The target is a KANL3/Tex30 alpha/beta hydrolase-like domain-containing protein from an unclassified Brevundimonas.

Target sequence: MTDLAIAHAIYLAGDSYPSDAQIEREVRGRFGGVAASWTGQSDLIEESGAGVLVNSIDVRVQQLARLLPEPAAALKAVLFGRSSGARAATAFAFRRPVRAVVCLGYPFRKPNKPEQPGRYKHLAATTVPTLIFQGTDDAYGGRGVVDDYALSDAVRVRFVQADHTMRLDAEGWAFFERETRAFLSALA

Starting minibinder: MSDDPREGLSPEAYDHAVAHVKYVIEEDPDDEEQIKAILAAAGFTPVQQAAFLREAKEELAAQ

In silico complex, binder last:
Amino acid sequence: MTDLAIAHAIYLAGDSYPSDAQIEREVRGRFGGVAASWTGQSDLIEESGAGVLVNSIDVRVQQLARLLPEPAAALKAVLFGRSSGARAATAFAFRRPVRAVVCLGYPFRKPNKPEQPGRYKHLAATTVPTLIFQGTDDAYGGRGVVDDYALSDAVRVRFVQADHTMRLDAEGWAFFERETRAFLSALA
Amino acid sequence: MSDDPREGLSPEAYDHAVAHVKYVIEEDPDDEEQIKAILAAAGFTPVQQAAFLREAKEELAAQ
């Protein structure tokens, strides 16, 4: 068994939370027990005190900065980001490096809209190990994303049979777990 | 059931819901049915959903 030395695990949901809360449960069920602490999306909502919906990307970045105020602590954190939560996680990590970011359905583009480089420009330059699980049929960026977008050597994309909802079967979640454990183990 | 979308919500919770809808419209402007589904899953009533959508659109139009 690989020893995942994660002091902090933080999960950031996407805009459809709580309707996609199952994705957090799948991630936490696999990785919640290997970290000294787990901060989930409900913890972030309670921290804001305002309601049950996720905050904007900028506010989620500010929440991460409050949770990881010291560079040394941030380097012992793994961020799990779903959809817009992945945008928040990778944007934070670009400014304050973490151990790794693991993304589930990165929203590279809006369907049928002009490109917005602010969604992905930092991924071309990031030095933070970043693992992206992307649906082959994802309307926000499918199988072609590795050809369409500049990604630094720190970014690895793994494809799964899914659309943007990331509704995986048991084999898909097993693949997510194996690949994520391998990715994190290789960093030590 | 109240026709007042603010009934049962603190002012902060109401304003947060409007801000969230505004944010989602800015990210995905043509998906009102998805926005309503998100709000319904969070426990908001149809009256509240309509109010949040109306106010978010008004704020965006005023920018």

All structures and outcomes here come from computation, so they are predictions rather than measurements.

Once A41N is introduced, the binder is predicted to be about as tight as before. This position in its second helix rests against target S19 as either alanine or asparagine, and the added amide finds no steady hydrogen bond. Binder H20 loses its hydrogen bond to the backbone of target D15, at no evident cost. The starting design remains the parent, the best design so far, on which the next candidate is built.

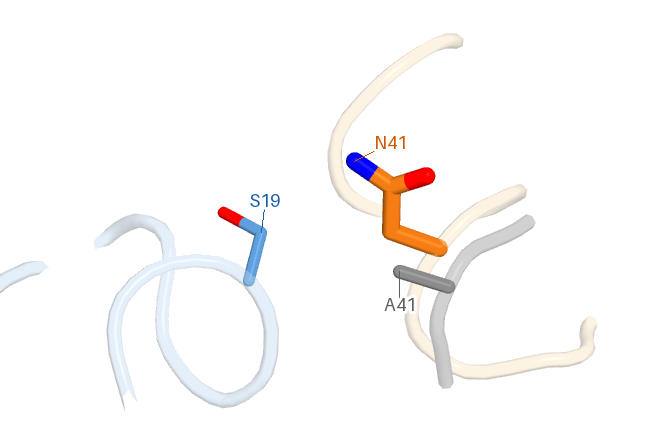
A41N beside target S19, with the old side chain in gray, the new one in orange and target residues in blue. These views use one predicted model apiece and draw its polar contacts as dashes; the discussion ignores those that don't recur across predictions.

Swapped into the parent, H20F boosts predicted binding. The histidine, in the first helix, hydrogen-bonds to the backbone of target D15 and V54 and lies against D15 and L53. Phenylalanine gives up those bonds and settles on L53 and V54, while binder L39 also comes to touch L53. This hydrophobic patch seems to reward a nonpolar ring more than hydrogen bonding. F20 is carried forward.

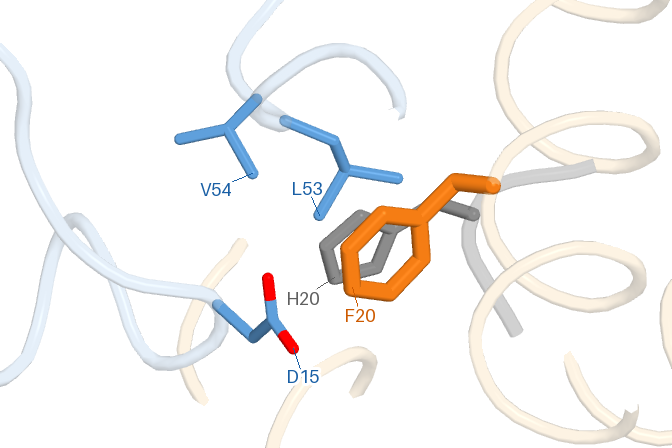
H20F with target D15, L53 and V54.

Modelling A50D suggests essentially unchanged binding. Binder position 50, in the third helix, has no lasting contact with the target before or after, so the new charge presumably has little to act on. The parent keeps its alanine.

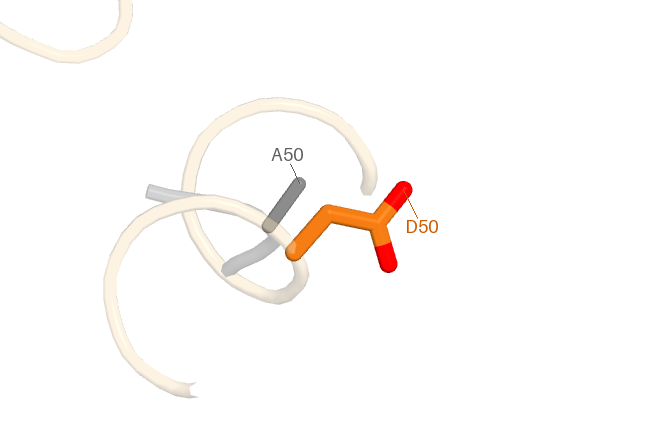
A50D, with no target residue close enough to draw.

With I38K introduced, the binder is expected to be neither tighter nor weaker. In the second helix, isoleucine leans on target S16, whereas lysine leans on D15 without forming a salt bridge. Binder L39 also slips off target L53. The exchange appears roughly even, and I38 stays.

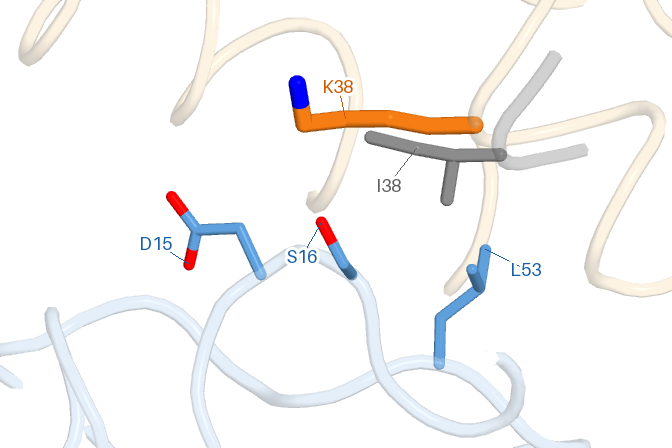
I38K with target D15, S16 and L53.

Swapped in together, H16N and F20Y severely impair predicted binding, and no reliable bound arrangement emerges. In the parent, first-helix H16 touches target A50 and N55 and hydrogen-bonds to N55 and the backbone of L53 and V54, while F20 covers L53 and V54. The shorter asparagine may not reach those partners, and tyrosine may push a hydroxyl into a nonpolar contact. Either could be responsible, and neither is kept.

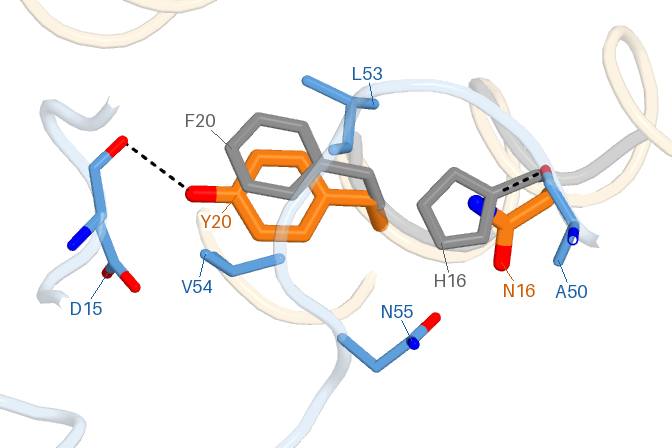
H16N and F20Y with target D15, A50, L53, V54 and N55.

The prediction for I25L points to better binding. Neither residue at this first-helix position makes steady contact with the target, so direct contacts do not explain the gain. Nearby, the salt bridge to target K110 passes from binder D28 to D31. Leucine, which favors helices more than isoleucine does, may subtly reposition the following loop. L25 joins the parent.

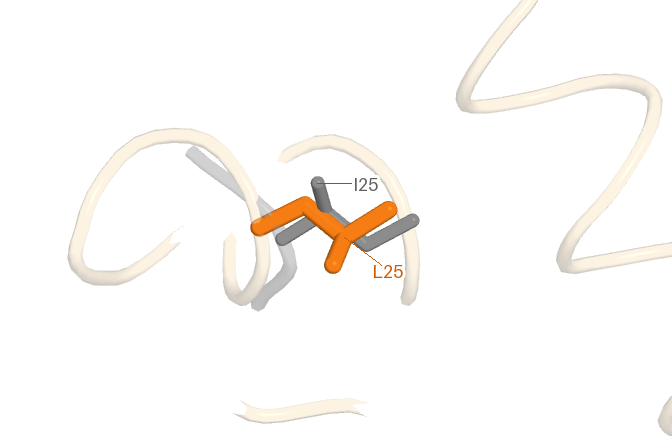
I25L, with no target residue within drawing range.

Once Q34R and A41G are introduced, the binder is predicted to be much tighter. Both lie in the second helix. Glutamine only grazes target K110 and Y140, but arginine forms a salt bridge with D15, despite lying near the like charge of K110. Position 41 goes from brushing target S19 to brushing P18 and S19. Binder I38 gains contact with target D15 and binder A42 with P18, while binder H16 loses its hydrogen bond to N55.

The salt bridge is an appealing explanation, but glycine may also let the helix sit closer, and this candidate cannot separate their effects. Both mutations are carried forward.

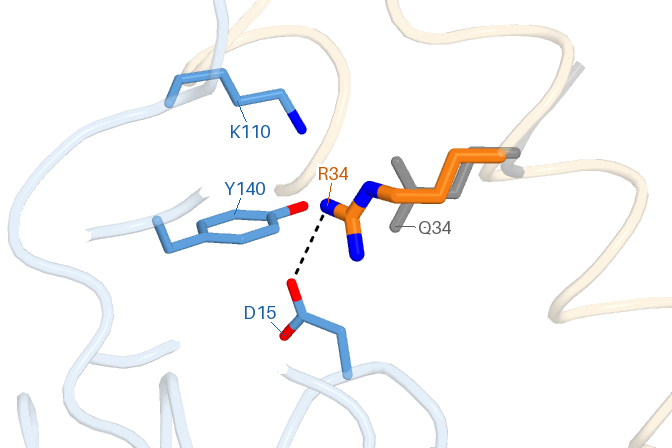
Q34R with target D15, K110 and Y140.

Made in this new parent, R34H impairs predicted binding. Histidine is shorter and mostly uncharged, and it trades the salt bridge to target D15 for glancing contacts with S16, K110 and Y140. Since G41 is still present, the arginine evidently contributes in its own right, probably through reach and charge. R34 stays.

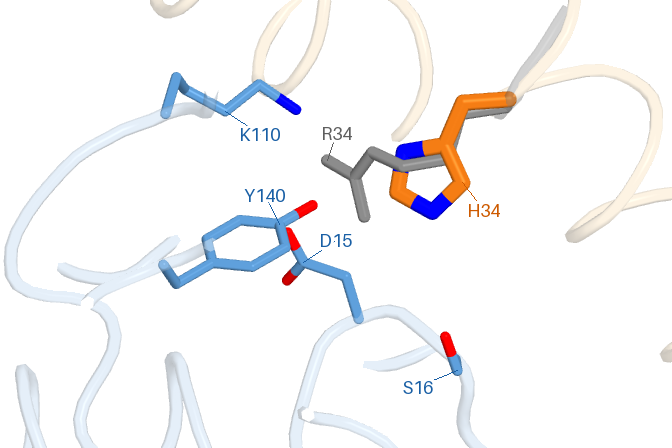
R34H with target D15, S16, K110 and Y140.

Modelling D30L suggests poorer binding. The aspartate, in the loop between the binder's first and second helices, forms a salt bridge with target K113, which leucine merely skims. Binder H16 also exchanges packing against target N55 for a hydrogen bond to it. The lost charge pair is the likelier cause, and D30 is retained.

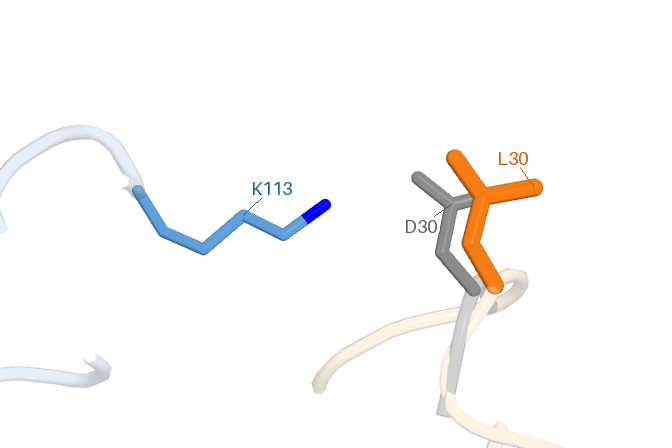
D30L beside target K113.

With F20D in place, the binder is expected to be far weaker, and its position on the target becomes uncertain. The parent's ring lies against target D15, L53 and V54. Aspartate would leave the hydrophobic pair poorly covered and bring a negative charge close to D15, both plausible penalties. The parent keeps F20.

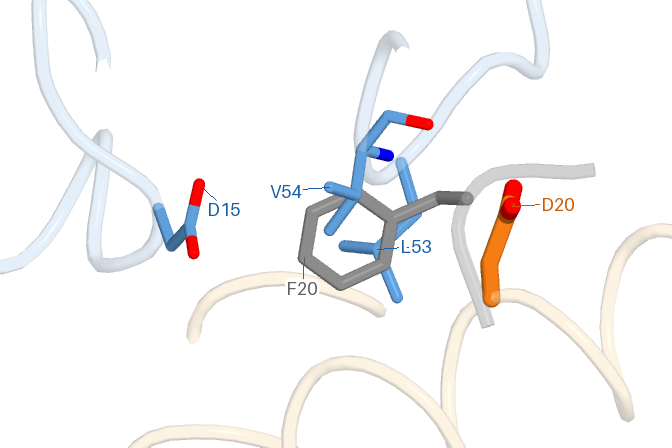
F20D with target D15, L53 and V54.

Swapped into the parent, R34N and F44I reduce predicted binding. Asparagine loses the salt bridge to target D15 and hardly reaches K110. In the loop after the second helix, isoleucine still rests on target L53, as phenylalanine does. The R34H result makes the missing arginine the main suspect, though F44I may share the cost. Both are dropped.

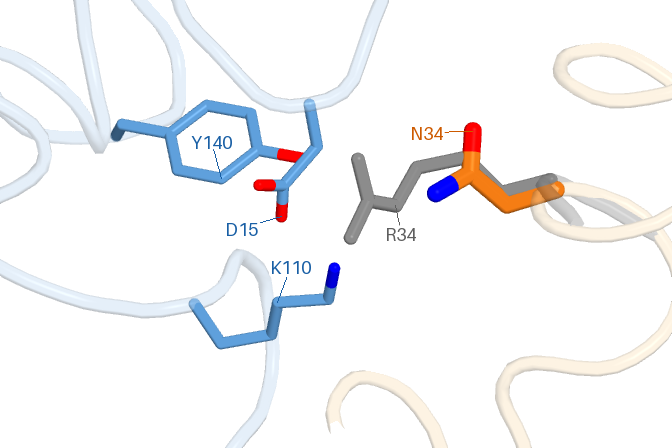
R34N with target D15, K110 and Y140.

The prediction for E27R with R34W is much poorer binding, with no trustworthy placement of the binder. E27, at the end of the first helix, forms salt bridges with target R87 and R119, so an arginine there would be expected to repel both. Tryptophan at 34 adds bulk and cannot form a salt bridge with target D15. Their separate costs are unknown, and the parent is unchanged.

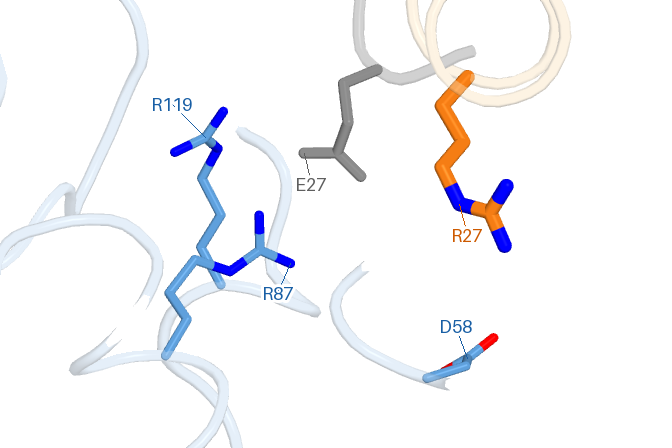
E27R with target D58, R87 and R119.

Once Y23K and F44L are introduced, the binder is predicted to be far weaker. Y23, in the first helix, hydrogen-bonds to target D15 and R60 and packs against D15, S56 and I57. Lysine forms a salt bridge with D15 and lies along V54, N55 and S56, but leaves I57 and R60 behind. Leucine at 44 retains only a faint touch on target L53, and binder H16 gains contact with G51. The new charge pair apparently cannot make up for losing both aromatic rings, and neither mutation is kept.

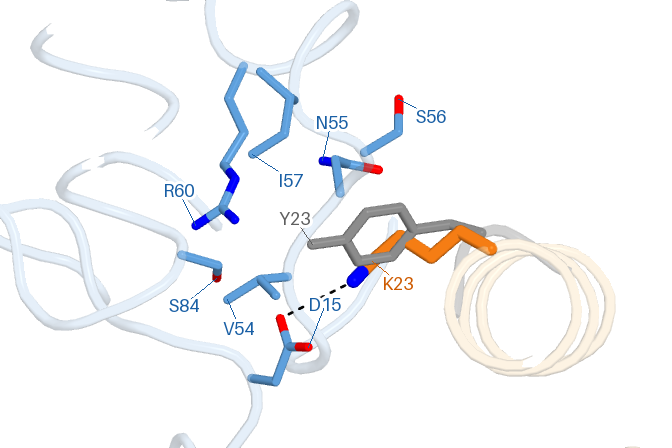
Y23K with target D15, V54, N55, S56, I57, R60 and S84.

Swapped into the present parent, I38K sharply impairs predicted binding and yields no dependable bound structure. The same mutation is neutral before L25, R34 and G41 arrive. Now I38 lies against target D15 as well as S16, and binder R34 already pairs with D15, so lysine may crowd the site or repel the arginine. A mutation's effect can depend on its surroundings. I38 stays.

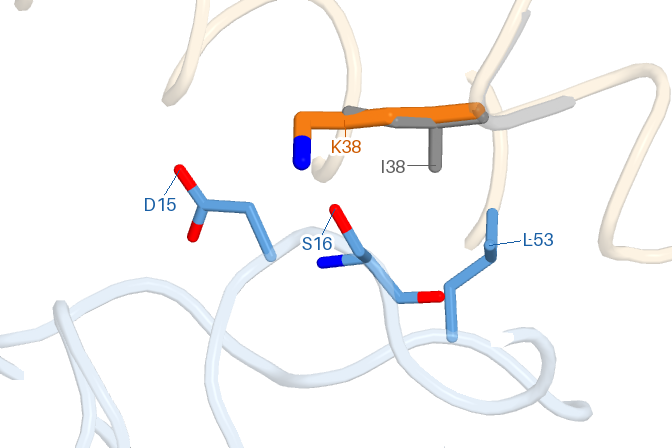
I38K laid onto the parent's pose, with target D15, S16 and L53.

Modelling E27L with A42N suggests much poorer binding. Leucine preserves the hydrogen bond from the binder's backbone to target Q116 but loses the salt bridges to R87 and R119. In the second helix, asparagine gives up alanine's contact with target P18, instead hydrogen-bonding to the backbone of Y17 and touching V52 and L53. Both candidates lacking E27 fare badly, which suggests that its charge matters, although each carries a second mutation. Neither change is adopted.

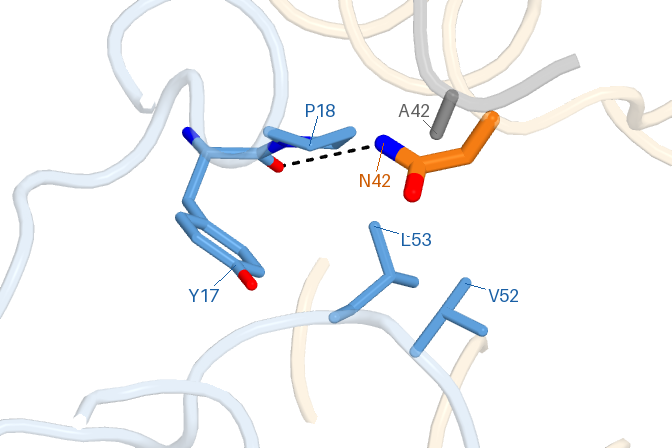
A42N with target Y17, P18, V52 and L53.

The best design overall carries H20F, I25L, Q34R and A41G. It is predicted to bind far better than the starting design, with a confidently modelled interface.

Final sequence: MSDDPREGLSPEAYDHAVAFVKYVLEEDPDDEERIKAILAGAGFTPVQQAAFLREAKEELAAQ

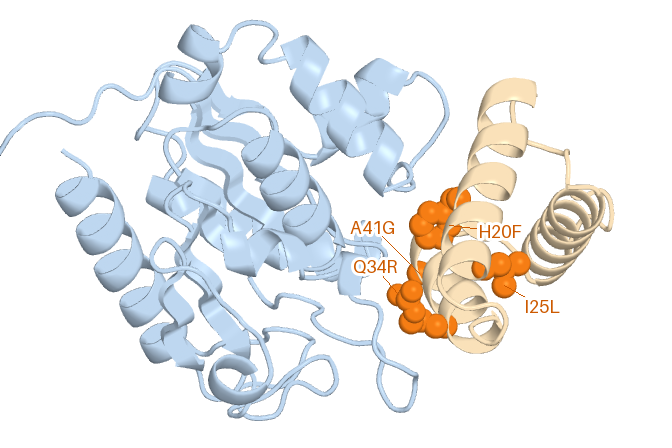
The final complex, with the target in pale blue, the binder in pale orange and the side chains that differ from the start as orange spheres.

For this target, the predictions favor nonpolar cover over L53 and V54, led by phenylalanine at binder position 20 and supported at L53 by L39 and F44. Binder H16 adds a hydrogen bond to the L53 backbone, and binder Y23 combines ring packing with hydrogen bonds to target D15 and R60. The evidence for keeping H16, Y23 and F44 comes only from paired mutations.

Around this patch, the predictions favor matched charges. Binder position 34 suits a long, positive side chain that reaches target D15. Acidic side chains suit the target's basic residues, with binder E27 facing R87 and R119, binder D28 and D30 facing K113, and binder D31 facing K110. The best design also has leucine at 25, isoleucine at 38 against target D15 and S16, and small residues at 41 and 42 near target P18.

The predictions argue against an acid at binder position 20, a lysine at 38 in the R34-bearing design, and the removal of charge at 30, 34 or probably 27. A new hydrogen bond or salt bridge is not enough to expect tighter binding when established contacts are lost along with it.